Substitutions in a minibinder against a putative pterin-4-alpha-carbinolamine dehydratase

The starting design is a 63-residue minibinder that lays two helices against a putative pterin-4-alpha-carbinolamine dehydratase from Actinomycetes. All structures and effects on binding described here are computed predictions, not measurements.

Target sequence: MAELLSETEISEALNKLPYWQRAGDALERTAELADFPQAIAVVNRVAEIAEGVNHHPDMDIRWRTVTFRCSTHSAGGITAKDVSLAEQIDSTIDAL

Starting design: SRKVTEEEKERLRRMRQQFARQLENFKRFVKKAGGSAALVKAAEQMEKAFKAFHLIVNAEVTQ

Predicted structure:
């Protein structure tokens, strides 16, 4: 069972996630990709990762800009699963 | 001493997000366009500065 991160744990995680910010009960990143096909490719790659770990982000696609929102609804906030997913989203974007 | 107001925290969050967006655009430009060694170095230096800025902003907004 994933446990909610404390405020200190969230702050420490965000120190290592410079492209992410806290947005209420979630970690959020907005990434502008080179073009729409690249934005969709990132979304598809993230979808595969999310399905594999059975933990899914919200994804908002606006042309070539994707906003990722990672939260654990069953826990009512941010857990280690959200931090791990954010790290994997970062790796996907960095691999471009 | 003066504490950062909630309004100032919100402005810092927005400025960090805008900085991150422009840094990502620049890095992509340098990578795609085959940027000179100087441009690659500049992108690396800007990212180091951004990471340092991020740490400070994160500390300020969580007070």
């Amino acid at each position: 069972m994933a446990e909610l991160l404390s405020e200190t744990e969230i702050s420490e995680a965000l120190n290592k996630l410079p492209y992410w910010q806290r947005a209420g009960d979630a970690l959020e990143r907005t990434a502008e990709l080179a073009d729409f096909p690249q934005a969709i490719a990132v979304v598809n790659r993230v979808a595969e990762i999310a399905e594999g770990v059975n933990h899914h982000p919200d994804m908002d696609i606006r042309w070539r800009t994707v906003t990722f929102r990672c939260s654990t609804h069953s826990a009512g906030g941010i857990t280690a699963k959200d931090v791990s997913l954010a790290e994997q989203i970062d790796s996907t974007i960095d691999a471009l | 001493s003066r504490k950062v107001t909630e309004e100032e925290k919100e402005r810092l969050r927005r400025m960090r997000q805008q900085f991150a967006r422009q840094l990502e655009n620049f890095k992509r430009f340098v990578k795609k366009a085959g940027g000179s060694a100087a441009l690659v170095k500049a992108a690396e230096q800007m990212e180091k500065a951004f990471k340092a800025f991020h740490l400070i902003v994160n500390a300020e907004v969580t007070q």

Binder helix 1 runs along target strands and their adjoining loops. Its A20, L23 and E24 lie against target Y19, while E24 also forms a salt bridge with target R29. Binder R21, N25 and R28 converge on target E32, and binder K31 hydrogen-bonds to the backbone of target L96.

Binder helix 2 meets the target loop containing P18 and Y19 through E47, F50, K51 and H54. It continues beside a target helix, where binder H54, L55 and N58 between them reach target S11, L14 and N15. Each step makes one substitution in the best design so far and is compared with that design.

1. E24R, in helix 1, is expected to reduce affinity sharply. The original glutamate rests against target Y19 and pairs with the positive charge of target R29. The variant cannot be placed on the target with confidence, so its contacts are unknown, but a likely cause is that arginine turns an attraction to R29 into a repulsion. E24 is retained.

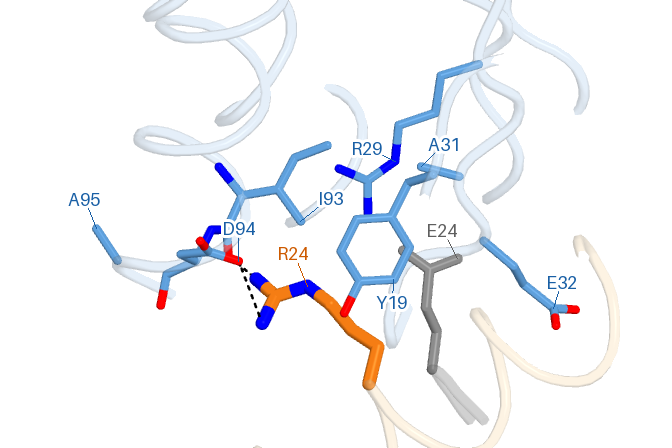
Binder substitution E24R, with the old side chain in gray, the new one in orange and target residues, including Y19, R29 and E32, in blue. Only one of the repeated predictions is pictured each time, with dashes for its possible hydrogen bonds; some don't hold up in repeat predictions, and the text doesn't count them.

2. R28L, further along helix 1, is predicted to be neutral. Leucine preserves the arginine's packing against target L33 and A34 and removes a positive charge from the vicinity of target R64. However, it gives up the hydrogen bond to the backbone of target E32, and the salt bridge from binder R21 to E32 also disappears. The gain and the losses may roughly cancel, and the substitution is not carried forward.

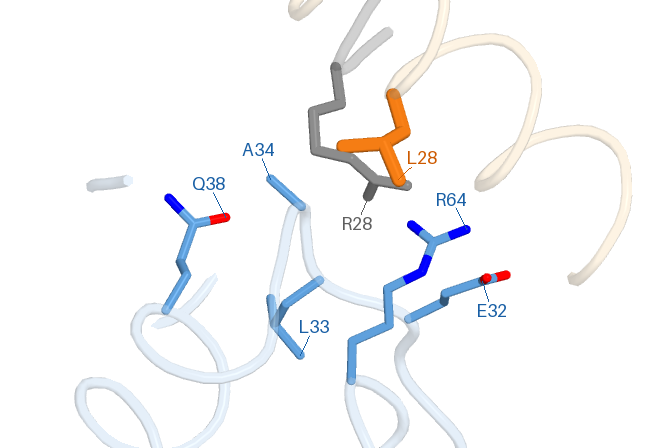
R28L beside target E32, L33, A34 and R64.

3. In helix 2, H54E is predicted to be strongly deleterious. Histidine sits against target N15 and P18 and hydrogen-bonds to the backbone of L14 and P18, where the target helix gives way to a loop. No reliable binding arrangement emerges for the variant. A charged glutamate cannot donate hydrogen bonds to backbone carbonyls and has no ring to pack, either of which could account for the result. H54 stays.

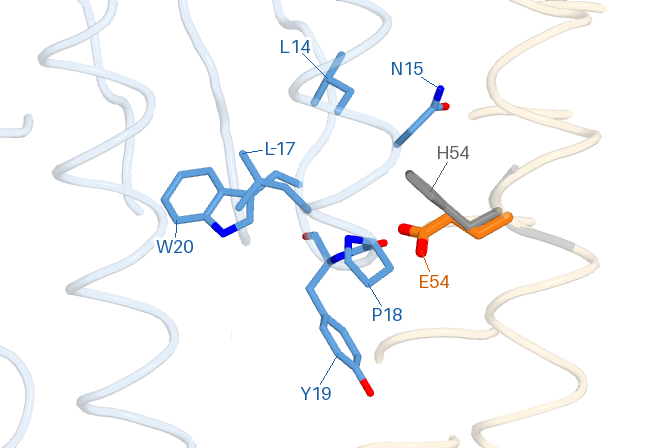
H54E, with the variant laid onto the earlier design's pose, near target L14, N15, P18 and Y19.

4. R16Y, in helix 1, is expected to hurt binding severely. In the starting design this arginine only grazes target Q21, yet with tyrosine the placement of the whole binder becomes uncertain. So slight an original contact does not explain so large an effect. The starting design remains the best so far.

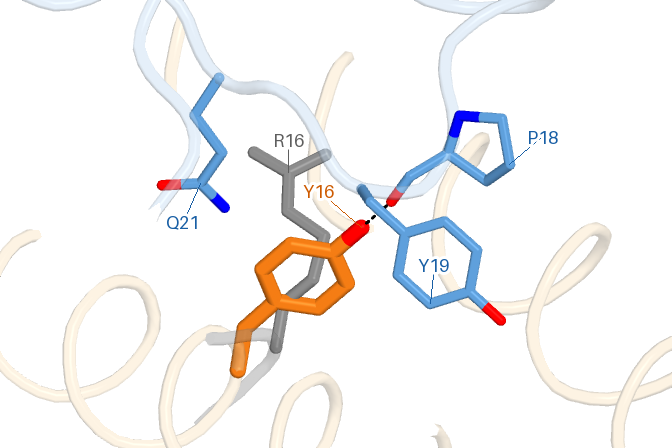
R16Y with target P18, Y19 and Q21.

5. A large reduction in affinity is expected from F50L, in helix 2. The phenylalanine ring lies against target P18 and Y19, whose own rings are well suited to an aromatic partner. Leucine is also hydrophobic, but it is smaller and not flat, and the variant has no dependable modelled position. The site probably depends on side-chain shape as well as hydrophobicity, and F50 is kept.

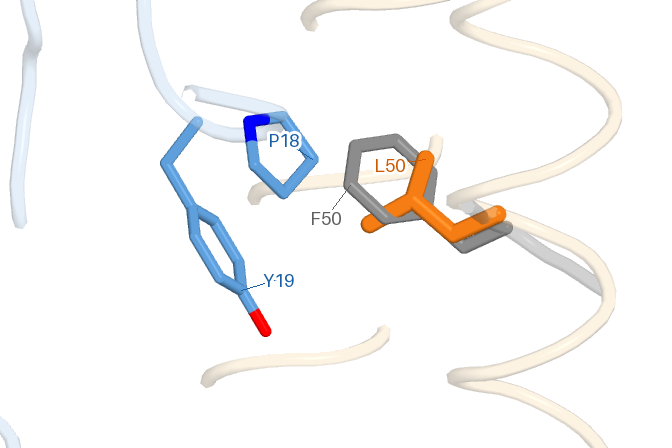
F50L next to target P18 and Y19.

6. N58W, near the end of helix 2, is predicted to be highly deleterious. The small amide of asparagine hydrogen-bonds to target N15 and to the backbone of target S11. Tryptophan cannot reproduce that pattern and may be too bulky to sit beside the target helix, although the modelled complex is too uncertain to show a specific clash. The substitution is dropped.

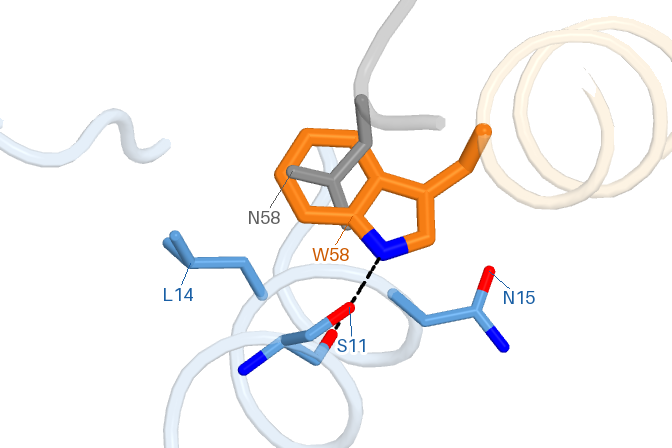
N58W alongside target S11, L14 and N15.

7. N25R, in helix 1, is expected to enhance affinity. The asparagine's hydrogen bond to target E32 becomes a salt bridge with the same residue. The new arginine also comes close to the like charge of target R64, but the attraction to E32 appears to outweigh that cost. The N25R variant becomes the best design so far.

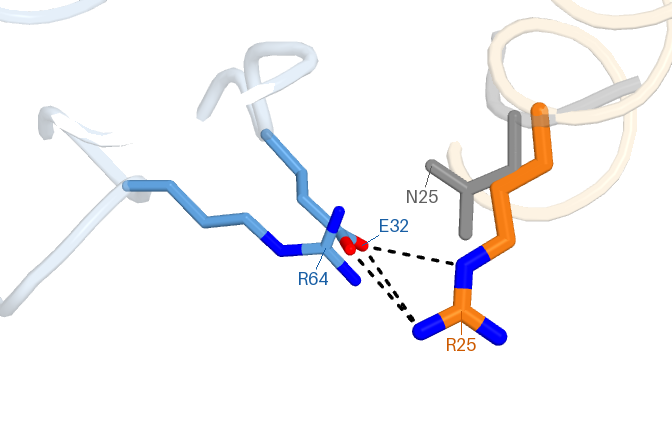
N25R with target E32 and R64.

8. A20Q, also in helix 1, is predicted to be beneficial. Glutamine maintains the alanine's contact with target Y19 and is long enough to hydrogen-bond to the backbone of target T30. Elsewhere, binder Q17 gains a hydrogen bond to the T30 backbone, and binder E24 gains one to the backbone of target E32. Together these plausibly fasten helix 1 more closely to the target strand. A20Q is carried forward with N25R.

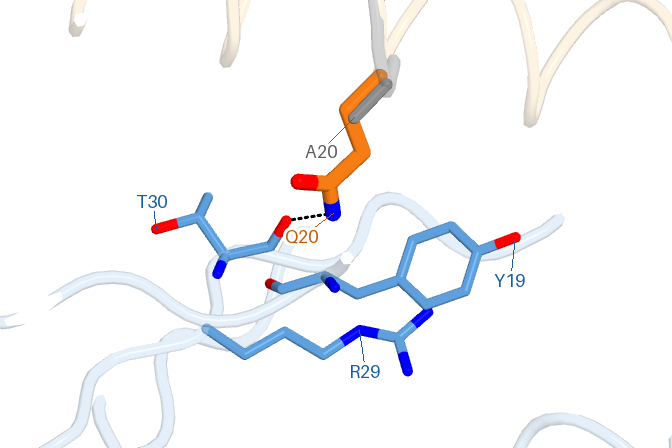
A20Q among target Y19, R29 and T30.

9. L55G, in helix 2, is expected to leave affinity about the same. Leucine leans on target N15, whereas glycine hardly reaches it, and binder N58 picks up packing against target L14. Either the leucine contact contributes little or the new contact compensates for its loss. With no clear advantage to glycine, L55 is retained.

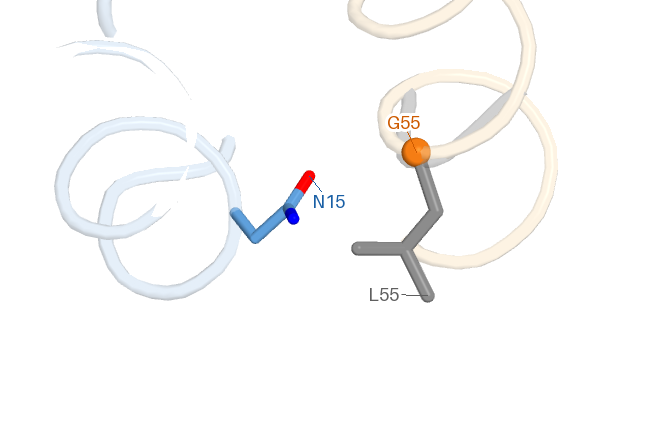
L55G beside target N15.

10. E47I, in helix 2, is expected to reduce affinity greatly. Glutamate hydrogen-bonds to target Y19, presumably accepting from the tyrosine hydroxyl. Isoleucine has no polar group to offer, and the variant finds no convincing position on the target. This suggests that Y19 needs a partner for its hydroxyl in addition to packing around its ring. E47 stays.

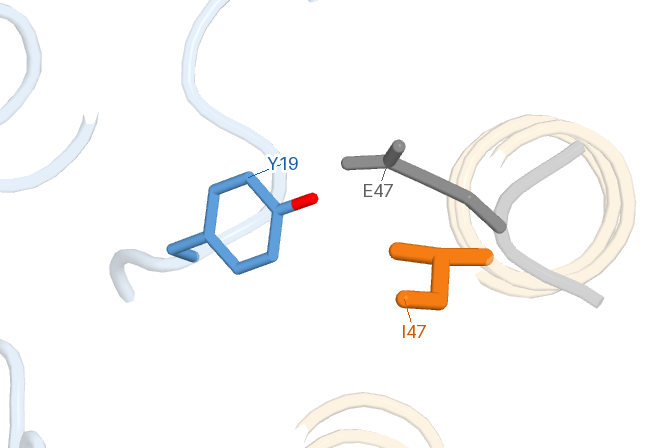
E47I near target Y19, with the variant superimposed on the earlier design's pose.

11. For F50I, the prediction is strongly deleterious. Where phenylalanine covers target P18 and Y19, isoleucine makes no consistent contact. Binder K51 and H54 now touch Y19, but hydrogen bonds to the target backbone are lost from binder R16 to P18, from H54 to L14 and from N58 to S11. Taken with step 5, this suggests that a branched aliphatic side chain cannot replace the ring, which may also set the position of neighbouring contacts. F50 is again kept.

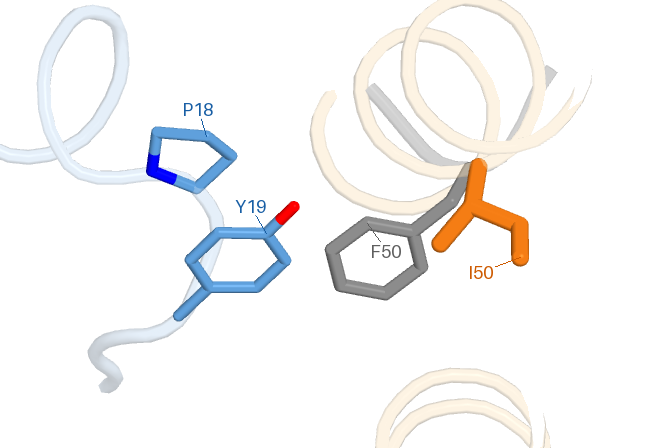
F50I with target P18 and Y19.

12. E24Q is expected to hurt binding. In the best design so far, the glutamate forms a salt bridge with target R29 and a hydrogen bond to the backbone of target E32. Glutamine, similar in size but uncharged, makes neither and only brushes target Y19. Binder Q20 gains a hydrogen bond to the Y19 backbone, while binder Q17 loses its bond to target T30. Since removing the charge is unfavorable and reversing it in step 1 is much more so, the negative charge probably matters here, and E24 remains.

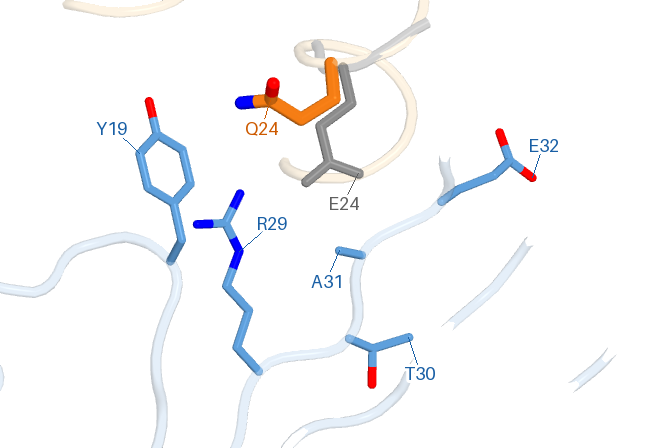
E24Q among target Y19, R29, T30 and E32.

13. Lower affinity is predicted for N58S. Serine is polar but shorter than asparagine, and it holds no lasting contact in place of the hydrogen bonds to target S11 and N15. Binder R16 also loses its bond to the backbone of target P18 and its packing against Q21, although binder K31 gains a bond to the backbone of target D94. With both a larger and a smaller residue disfavored, asparagine seems to have the appropriate reach, and it is retained.

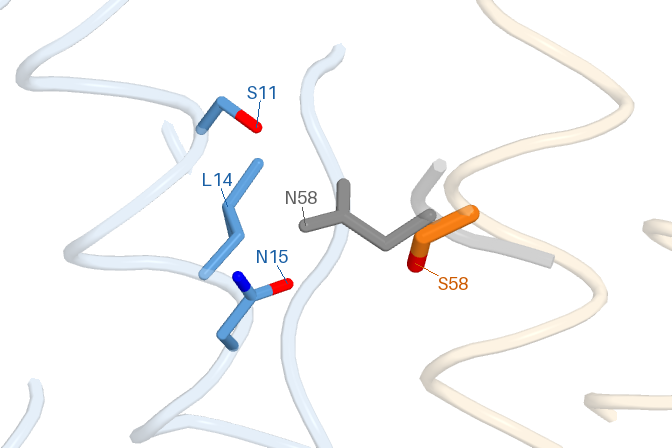
N58S next to target S11, L14 and N15.

14. T62S, at the C-terminal end of helix 2, is predicted to be neutral. Threonine and serine both make only glancing contact with target S11, so the methyl group that distinguishes them probably matters little. A hydrogen bond from binder R16 to target Q21 is lost without evident cost. The substitution is not adopted.

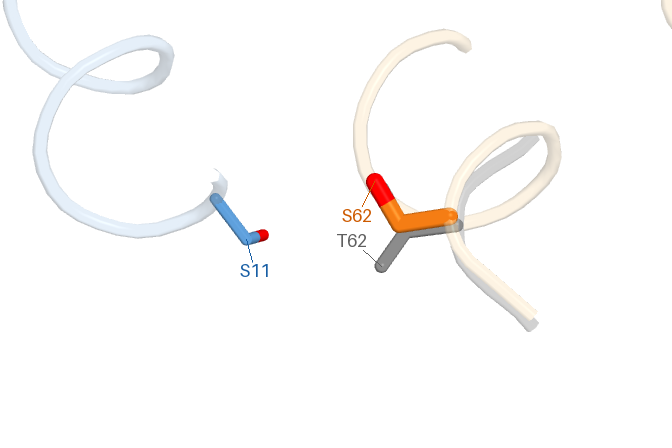
T62S near target S11.

15. Q20Y is expected to reduce affinity substantially. Glutamine both lies against target Y19 and bonds to the backbone of target T30, whereas the tyrosine variant yields no trustworthy arrangement of the complex. Alanine and glutamine are both accommodated here, so a rigid aromatic ring may be too large for the space between the target's loop and strand. Q20 is kept.

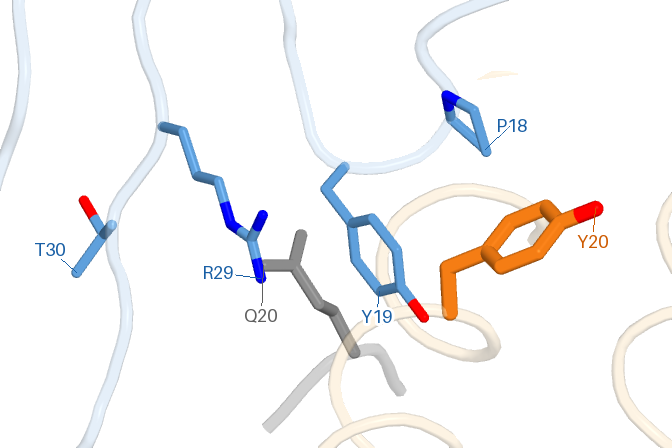
Q20Y with target P18, Y19, R29 and T30.

16. R16K is expected to help binding. In the best design so far, the arginine is more engaged than at the start, hydrogen-bonding to the backbone of target P18 and both bonding to and resting against target Q21. Lysine keeps the P18 bond and exchanges the Q21 contacts for a bond to the backbone of target W20. Binder Q20 also gains a bond to the backbone of target Y19, while binder Q17 loses its bond to target T30. The compact ammonium group may fit among the loop's carbonyls better than arginine's broad guanidinium or the tyrosine of step 4. R16K is carried forward.

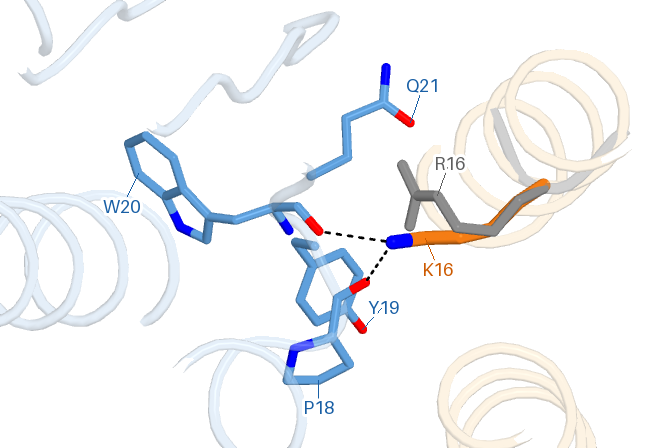
R16K beside target P18, Y19, W20 and Q21.

17. No appreciable change in affinity is expected from K48E, in helix 2. Neither residue makes a persistent contact with the target, which probably explains why a charge reversal is tolerated immediately next to the sensitive binder E47. Binder Q20 loses its hydrogen bond to the backbone of target Y19, with little apparent consequence. K48 is retained.

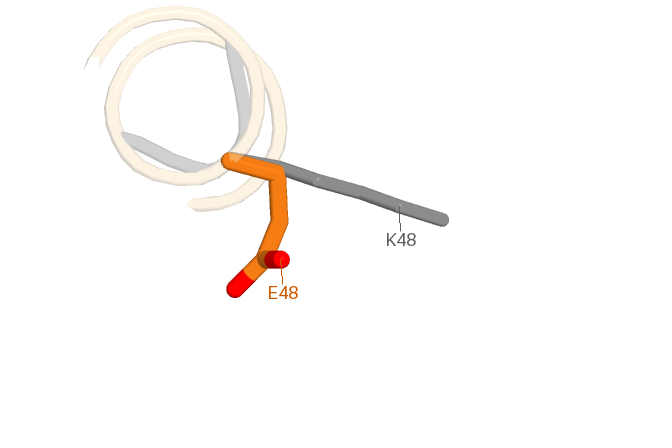
K48E, with no target residue close enough to be drawn.

The best design overall is the variant from step 16, which combines R16K, A20Q and N25R. It is predicted to bind far better than the starting design, and its interface is modelled with confidence.

Final design: SRKVTEEEKERLRRMKQQFQRQLERFKRFVKKAGGSAALVKAAEQMEKAFKAFHLIVNAEVTQ

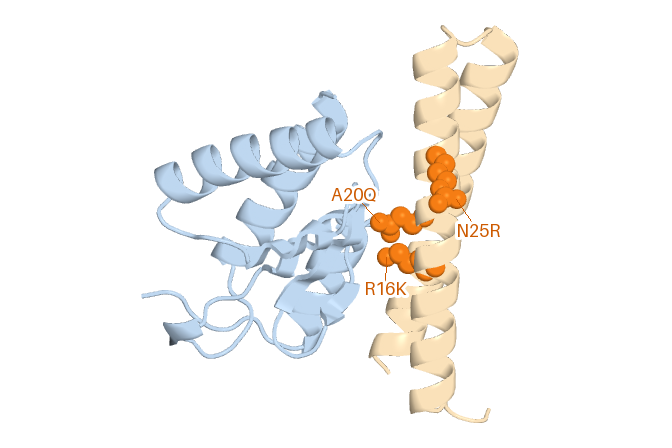
The whole final complex, with the target in pale blue, the binder in pale orange and the side chains that differ from the start as orange spheres.

The predictions favor a binder that surrounds the target's P18 and Y19 loop with both packing and hydrogen bonds. On binder helix 2, this calls for an aromatic ring at position 50, a hydrogen-bond acceptor such as glutamate at 47, and histidine at 54 to reach the target backbone. Asparagine at 58 extends the interface to target S11 and N15. On helix 1, lysine at 16 and glutamine at 20 are the preferred donors to the target backbone, with L23 adding packing against target Y19. Charges are best matched locally, with glutamate at binder position 24 opposite target R29 and arginine at 25 opposite target E32.

The predictions disfavor bulky aromatics at binder positions 16, 20 and 58, a shorter side chain at 58, and leucine or isoleucine at 50. They also argue against a nonpolar residue at 47, an acid at 54, and loss or reversal of the negative charge at 24. Positions 28, 48, 55 and 62 each tolerate the one substitution tried, without a predicted gain.